Substitutions in a nanobody against a Leptospiraceae lipoyl-binding protein

The target was a lipoyl-binding domain-containing protein from Leptospiraceae.

Target sequence: MKPKSGIFELITPDLGDTDKIELVHWNSKLGDSVSPGQEILELVTDKACFPMESPVKGKLTQIIKEKGSIVRKGDVLGILELFESE

Starting nanobody, numbered sequentially along the chain: QVQLQESGGGLVQAGGSLKLSCTASGLDISYYTLGWFRQIARKKREFVASINYNGSTINYLDSVKGRFIISRDDAKNTLYLQMNSLKPEDTAVYYCAAGWGLPALRTYLGYQYWGQGTQVTVSS

Predicted complex (target, then binder):
Amino acid sequence: MKPKSGIFELITPDLGDTDKIELVHWNSKLGDSVSPGQEILELVTDKACFPMESPVKGKLTQIIKEKGSIVRKGDVLGILELFESE
Amino acid sequence: QVQLQESGGGLVQAGGSLKLSCTASGLDISYYTLGWFRQIARKKREFVASINYNGSTINYLDSVKGRFIISRDDAKNTLYLQMNSLKPEDTAVYYCAAGWGLPALRTYLGYQYWGQGTQVTVSS
Repeated sequence: MKPKSGIFELITPDLGDTDKIELVHWNSKLGDSVSPGQEILELVTDKACFPMESPVKGKLTQIIKEKGSIVRKGDVLGILELFESE
Repeated sequence: QVQLQESGGGLVQAGGSLKLSCTASGLDISYYTLGWFRQIARKKREFVASINYNGSTINYLDSVKGRFIISRDDAKNTLYLQMNSLKPEDTAVYYCAAGWGLPALRTYLGYQYWGQGTQVTVSS
């Protein structure tokens, strides 16, 4: 019996001395599979662009902050469901 | 509940060595970039070393290159910092950190989980 698959919350990291972090793009759509190292979204501040890579093999099952959203450190951006023996 | 817990700090004479450990609970470090930072009271945290999720990218603060070695043991869910040839200026509280999505960076940017710190004191 495989263990139940878990979830991974995509939490906005600390991106420095800025209150304005914009999620400018989701590279994956709801329901898409993703692999470790695959770029799944982009965050932008007034200083830089941060292409964020999936840390896991999984499926994008929720988008919580949509393209164009202003986000802050600690906000959940979306949820991955892990692909593995449960 | 994610927790990172440092250990292995202490008092050591200049030229000596210490090995710091950081054990994670509530999180599988194999998915994370890991880092060590240090802080002297009332100053900003200083980057020390980082290692990405698969160990392929390792960065060091220039002043610790050749003296400090970062490593990870994903089976034990533990990050290490071997500190050799210690100098009084290495005296600080050392913090471990974990972050997703970014490669091993030379700044605190991108880390979202932090330990409570362990004191390293190097006497002259």

Every structure and binding outcome here came from computation, and none was measured.

Trial 1. Changing the nanobody's tyrosine 32 to glutamine (CDR1) and glycine 101 to aspartate (CDR3) was predicted to impair binding severely. Tyr32 had packed against the target's Phe8, and Gly101 had formed a backbone hydrogen bond with the target's Glu53. The variant had no reliable pose. Crowding or charge repulsion near that glutamate may have contributed, as may the lost aromatic ring. The starting design remained the baseline.

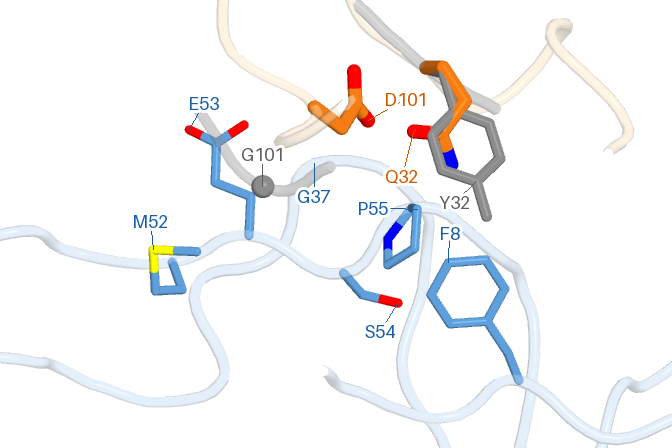
Glycine 101 to aspartate and tyrosine 32 to glutamine, overlaid on the earlier pose near Phe8 and Glu53, with old side chains gray, new ones orange and target residues blue. These views use one predicted model apiece and draw its polar contacts as dashes; a bond that most other predictions lack is treated as absent in the text.

Trial 2. With leucine 109 to isoleucine and tyrosine 111 to methionine, both in CDR3, the nanobody was predicted to bind better and became the baseline. Ile109 kept the contact with the target's Leu15 and also reached Phe50, suggesting a closer hydrophobic fit. Tyr111 had only grazed the target's Asp14, whereas Met111 formed a backbone hydrogen bond with it. The nanobody's Tyr31 also gained packing against the target's Phe8.

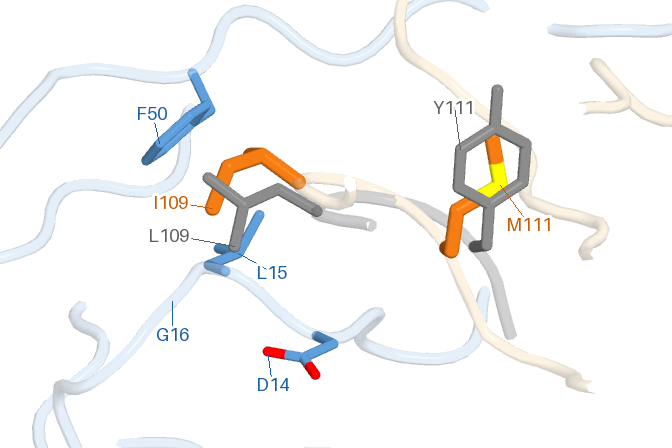
Leucine 109 to isoleucine and tyrosine 111 to methionine, with the target's Asp14, Leu15 and Phe50.

Trial 3. Tyrosine 108 to glutamate and tyrosine 113 to tryptophan, both in CDR3, were predicted to impair binding greatly and were dropped. Tyr108 had rested on the target's Asp14 and Gly16, while Tyr113 had brushed Ile11. No dependable pose emerged. A carboxylate may have been unwelcome beside the acidic target loop, although the bulkier tryptophan could also have interfered.

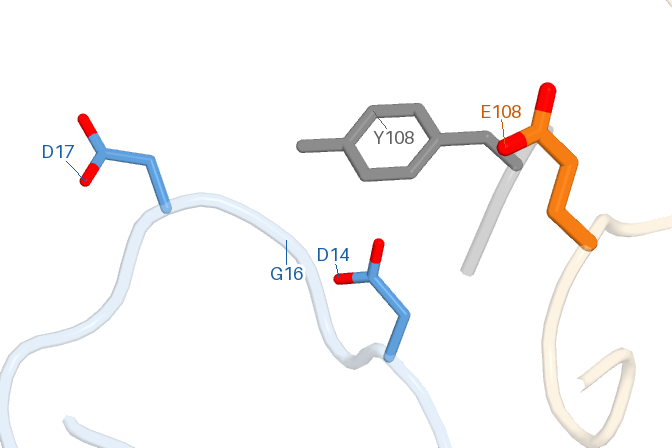
Tyrosine 108 to glutamate, near the target's Asp14, Gly16 and Asp17.

Trial 4. Three CDR3 substitutions, proline 103 to arginine, tyrosine 108 to serine and glutamine 112 to leucine, were predicted to improve binding greatly, and all entered the baseline. Pro103 had lacked a steady contact, but Arg103 formed a salt bridge with the target's Glu53. Leu112 kept the packing on the target's Ile11 and added Pro13, both suitable partners for a nonpolar side chain. Ser108 gave up the tyrosine's packing and only skimmed the target's Asp14. The new contacts plausibly outweighed that loss, though no substitution was tested alone.

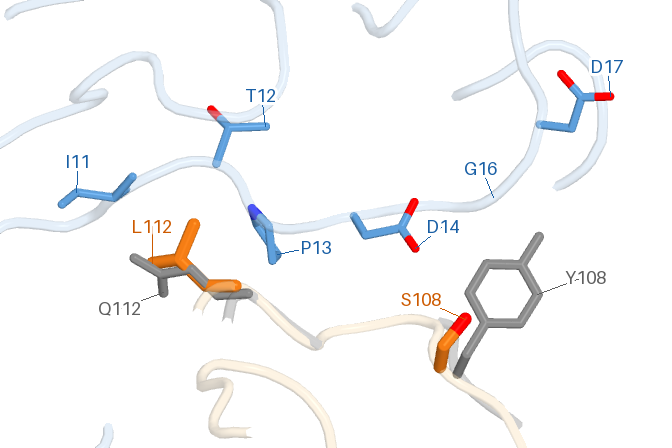
Glutamine 112 to leucine and tyrosine 108 to serine, with the target's Ile11, Pro13, Asp14 and Gly16.

Trial 5. A variant carrying aspartate 28 to threonine and threonine 33 to asparagine in CDR1, plus asparagine 52 to serine in CDR2, was predicted to bind far worse and was discarded. None of the original residues had touched the target consistently, yet the pose became uncertain. The contacts did not explain this.

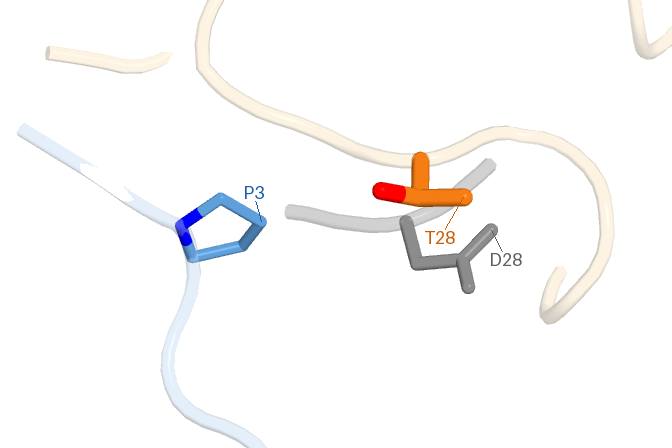
Aspartate 28 to threonine, with the target's Pro3.

Trial 6. Serine 108 to lysine and methionine 111 to isoleucine, in CDR3, were predicted to impair binding heavily, leaving the baseline unchanged. Ser108 had lightly touched the target's Asp14, and Met111 had bonded to its backbone. The variant could not be placed reliably, despite bringing a positive charge toward an acidic loop. Isoleucine, which branches close to the main chain, may have disturbed that bond.

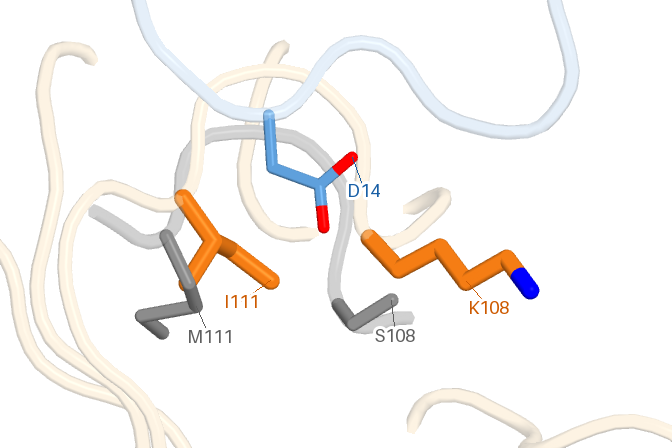
Methionine 111 to isoleucine and serine 108 to lysine, with the target's Asp14.

Trial 7. Combining tyrosine 32 to valine in CDR1 with tryptophan 100 to methionine and glycine 101 to arginine in CDR3 gave a design predicted to bind much worse. Trp100 had packed against the target's Phe8, Leu10, Ile11, Met52 and Pro55 and hydrogen-bonded to the Ile11 backbone. Methionine offered neither its broad ring nor its hydrogen-bond donor. The Tyr32 and Gly101 contacts were also put at risk, so the loss of a credible pose had several possible causes. The baseline stood.

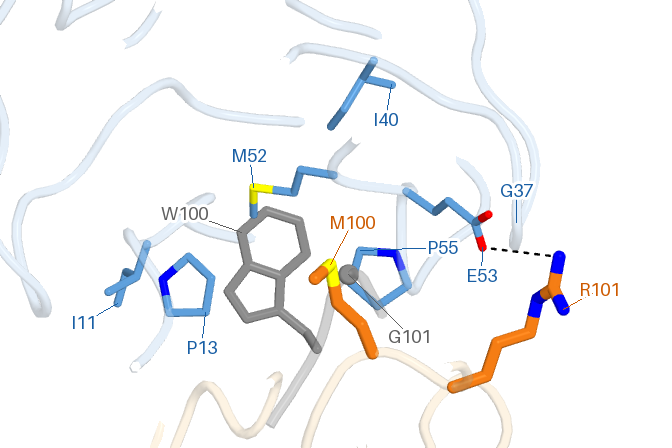
Tryptophan 100 to methionine and glycine 101 to arginine, with the target's Ile11, Met52, Glu53 and Pro55.

Trial 8. Tyrosine 31 to phenylalanine in CDR1, with glycine 101 to lysine and leucine 102 to glycine in CDR3, was predicted to impair binding sharply and was set aside. Tyr31 had lain against the target's Phe8, Val56 and Leu82, and Leu102 against Phe50 and Met52. No trustworthy pose remained. Phenylalanine preserved the ring, so the likelier problems were stripping away the leucine side chain and adding a long one at the backbone-bonded position 101.

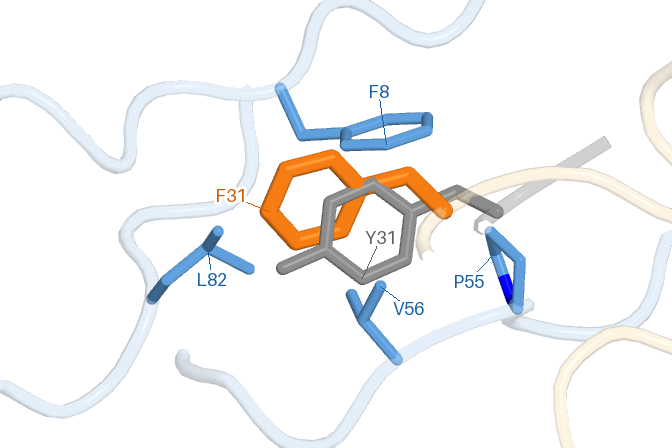
Tyrosine 31 to phenylalanine, with the target's Phe8, Val56 and Leu82.

Trial 9. The nanobody was predicted to bind far worse with isoleucine 109 to leucine and methionine 111 to arginine in CDR3, and neither was kept. Ile109 had packed on the target's Leu15 and Phe50, and Met111 had bonded to the Asp14 backbone. The variant's placement was uncertain. Because Leu109 had supported a pose in the starting design, the charged arginine was the stronger suspect.

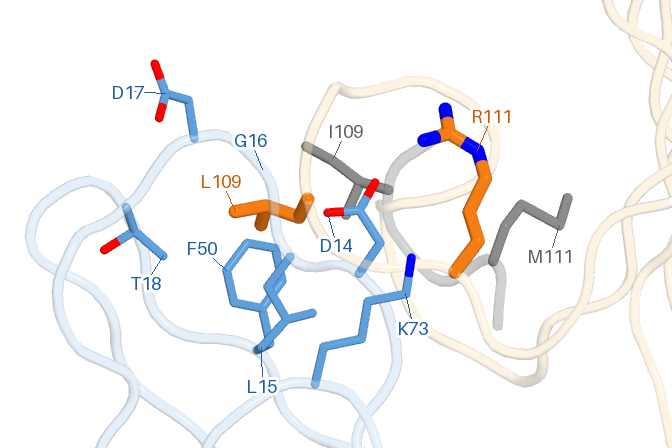
Isoleucine 109 to leucine and methionine 111 to arginine, overlaid on the earlier pose near the target's Asp14, Leu15 and Phe50.

Trial 10. Aspartate 28 to threonine in CDR1, with arginine 103 to serine and methionine 111 to tyrosine in CDR3, was predicted to impair binding greatly and was not adopted. Ser103 lost the salt bridge to the target's Glu53 and only grazed Phe50. The nanobody's Trp100 and Leu102 moved onto Glu53 and off Phe8 and Phe50 respectively, while Gly101 lost its backbone bond. Position 28 still made no steady contact, and Tyr111 kept the backbone bond to the target's Asp14, so losing the arginine seemed the likeliest cause.

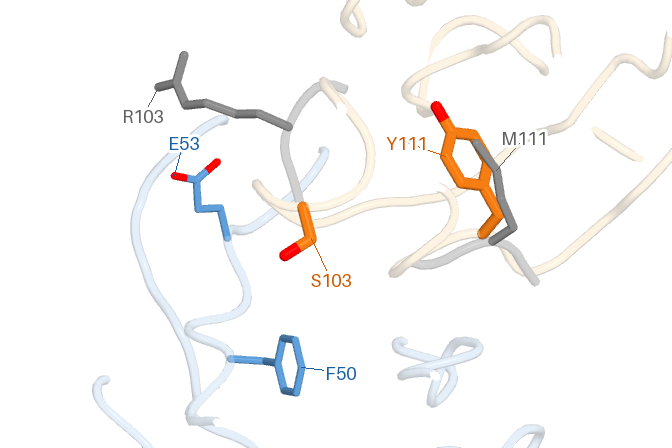
Methionine 111 to tyrosine and arginine 103 to serine, with the target's Phe50 and Glu53.

Trial 11. With serine 108 to tyrosine and glycine 110 to tyrosine in CDR3, the design was predicted to bind much worse, and the baseline held. Ser108 had brushed the target's Asp14, and Gly110 had formed a backbone hydrogen bond with it. No convincing pose was found. Earlier baselines had accommodated Tyr108, which suggested that position 110 lacked room for a ring.

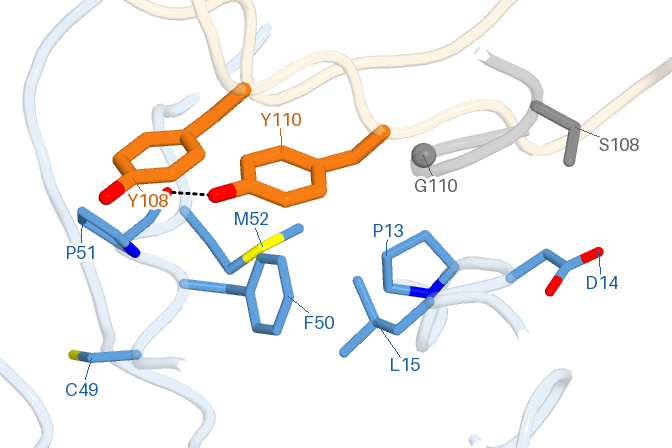
Glycine 110 to tyrosine and serine 108 to tyrosine, with the target's Pro13, Asp14, Leu15 and Phe50.

Trial 12. Threonine 33 to asparagine in CDR1 and alanine 104 to aspartate in CDR3 were predicted to improve binding, and both joined the baseline. Neither position contacted the target steadily before or after, but the nanobody's Tyr53, in CDR2, gained packing on the target's Pro55. The benefit may have come indirectly through loop positioning. Asn33 alone was therefore an unlikely explanation for trial 5.

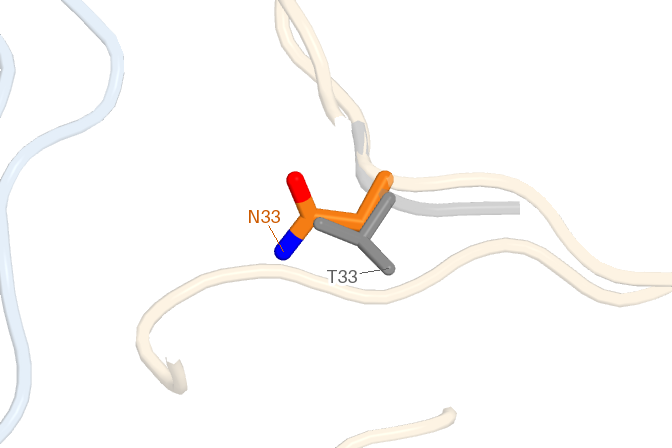
Threonine 33 to asparagine, with no target residue close enough to be drawn.

Trial 13. After glycine 26 to arginine and leucine 27 to valine in CDR1, the nanobody was predicted to bind about as well as before. Neither the old nor the new residues engaged the target steadily, consistent with a tolerant stretch outside the interface. The baseline was retained.

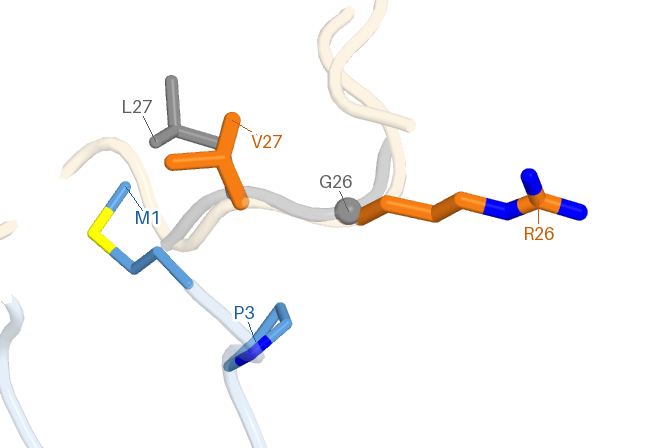
Leucine 27 to valine and glycine 26 to arginine, with the target's Met1 and Pro3.

Trial 14. Arginine 103 to serine and leucine 112 to phenylalanine, in CDR3, were predicted to impair binding and were dropped. Ser103 barely reached the target's Glu53, giving up the arginine's packing and salt bridge. Phe112 kept the target's Ile11 and Pro13 and added Lys73 and Gly74, while the nanobody's Tyr53 gained a hydrogen bond to the target's Gly37 backbone. These additions apparently did not make up for the lost charge pair.

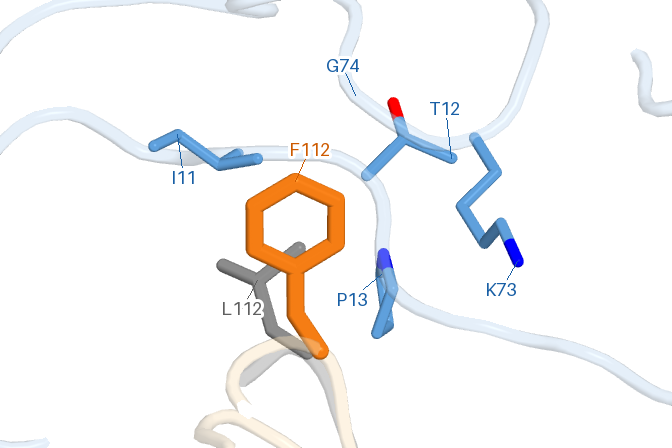
Leucine 112 to phenylalanine, with the target's Ile11, Pro13, Lys73 and Gly74.

Trial 15. Aspartate 28 to asparagine in CDR1 and isoleucine 109 to phenylalanine in CDR3 were predicted to leave binding essentially unchanged, so the baseline stayed. Position 28 remained without a steady partner. Phe109 covered the target's Leu15, Gly16 and Phe50, just as Ile109 had, and the nanobody's Ser108 gained a hydrogen bond to the target's Asp14. The patch seemed to accept a larger hydrophobic group without rewarding it.

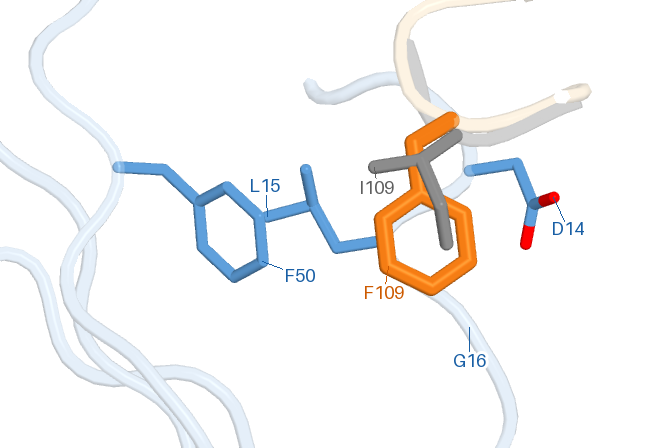
Isoleucine 109 to phenylalanine, with the target's Leu15, Gly16 and Phe50.

Trial 16. A design with glycine 26 to methionine in CDR1 and leucine 102 to valine in CDR3 was predicted to bind much like the baseline and did not replace it. Met26, like the glycine, made no lasting contact. The shorter Val102 held on to the target's Met52 but lost Phe50, suggesting that the latter contact was dispensable at this position.

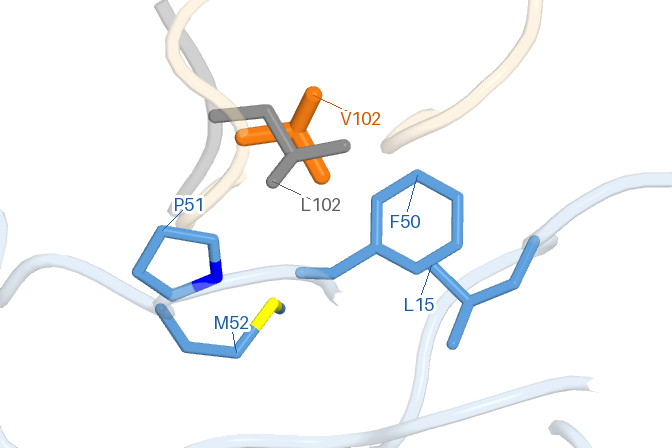
Leucine 102 to valine, with the target's Phe50 and Met52.

Trial 17. Tyrosine 32 to serine in CDR1 and arginine 103 to alanine in CDR3 were predicted to impair binding severely and were discarded. Ser32 lost the packing against the target's Phe8, and Ala103 only skimmed Glu53, with no salt bridge. Both shortened side chains gave up an interaction, and their shares of the loss could not be separated.

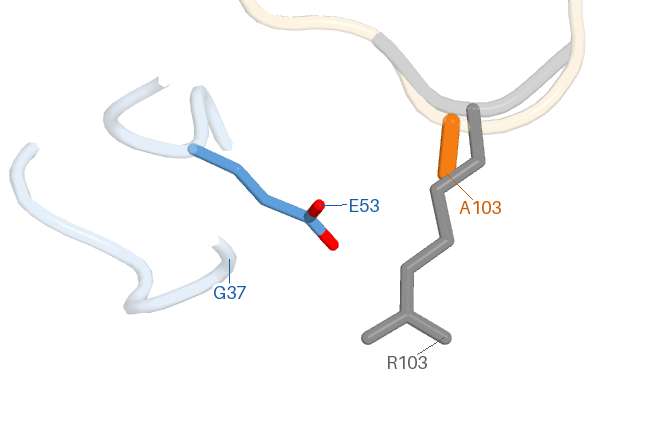
Arginine 103 to alanine, with the target's Gly37 and Glu53.

Trial 18. Changing glycine 101 to leucine and isoleucine 109 to leucine in CDR3 gave a variant predicted to bind far worse, which was not kept. Gly101 had bonded to the target's Glu53 backbone, and Ile109 had packed on Leu15, Gly16 and Phe50. No reliable pose resulted. Uncharged leucine at 101 had now fared like the acidic and basic replacements, suggesting a limit on space or backbone shape.

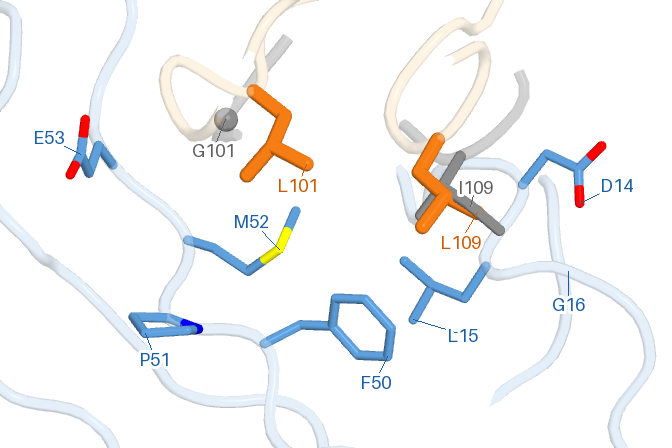
Isoleucine 109 to leucine and glycine 101 to leucine, with the target's Leu15, Phe50 and Glu53.

Trial 19. Leucine 27 to proline in CDR1, with glycine 101 to isoleucine and leucine 102 to isoleucine in CDR3, was predicted to impair binding greatly and was dropped. Leu27 had lacked a steady contact, while Gly101 and Leu102 had engaged the target's strand from Phe50 to Glu53. The pose was again uncertain. Position 102 had tolerated the similarly branched valine, so suspicion fell mainly on losing the glycine, although proline could have distorted CDR1.

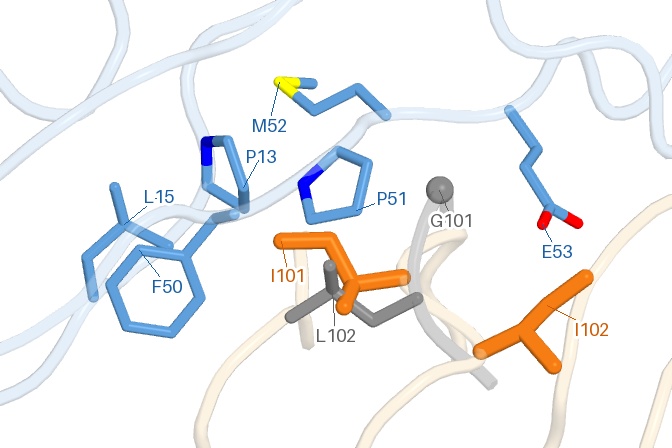
Glycine 101 to isoleucine and leucine 102 to isoleucine, with the target's Phe50, Met52 and Glu53.

The best design was the baseline from trial 12, carrying Asn33, Arg103, Asp104, Ser108, Ile109, Met111 and Leu112. It had a confidently modelled interface and was predicted to bind far better than the starting nanobody.

Final sequence: QVQLQESGGGLVQAGGSLKLSCTASGLDISYYNLGWFRQIARKKREFVASINYNGSTINYLDSVKGRFIISRDDAKNTLYLQMNSLKPEDTAVYYCAAGWGLRDLRTSIGMLYWGQGTQVTVSS

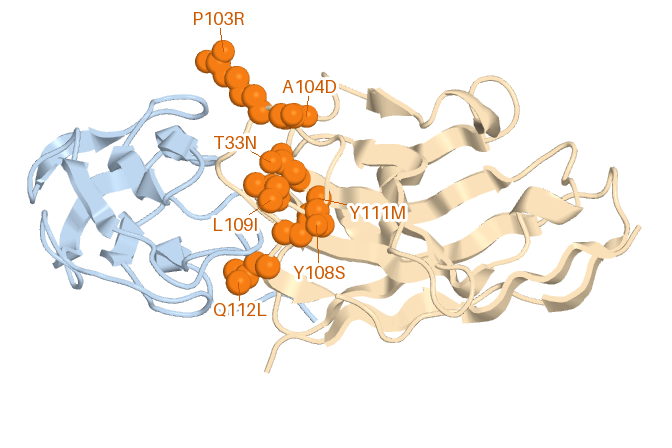
The final complex, with the target pale blue, the nanobody pale orange and side chains that differ from the start as orange spheres.

The predictions favored a CDR3 that combined hydrophobic packing with backbone hydrogen bonds. The nanobody's Trp100 covered the target's Phe8, Leu10, Ile11, Met52 and Pro55. Nonpolar side chains suited position 102 (leucine or valine) against the target's Met52, position 109 (isoleucine or phenylalanine) against Leu15 and Phe50, and position 112 (leucine) against Ile11 and Pro13. Outside CDR3, aromatic Tyr31 and Tyr32 met the target's Phe8, and Tyr53 lay on its Pro36 and Pro55.

The favored polar contacts were a salt bridge from the nanobody's Arg103 to the target's Glu53, and backbone bonds from Gly101 to Glu53 and from Gly110 and Met111 to the target's Asp14. The predictions argued against replacing either glycine, shortening Arg103, removing the rings at 32 or 100, or placing a charge at 108 or 111, while positions 26 to 28 accepted several substitutions. Every trial combined substitutions, so each preference remained an inference, best supported for Gly101 and Arg103.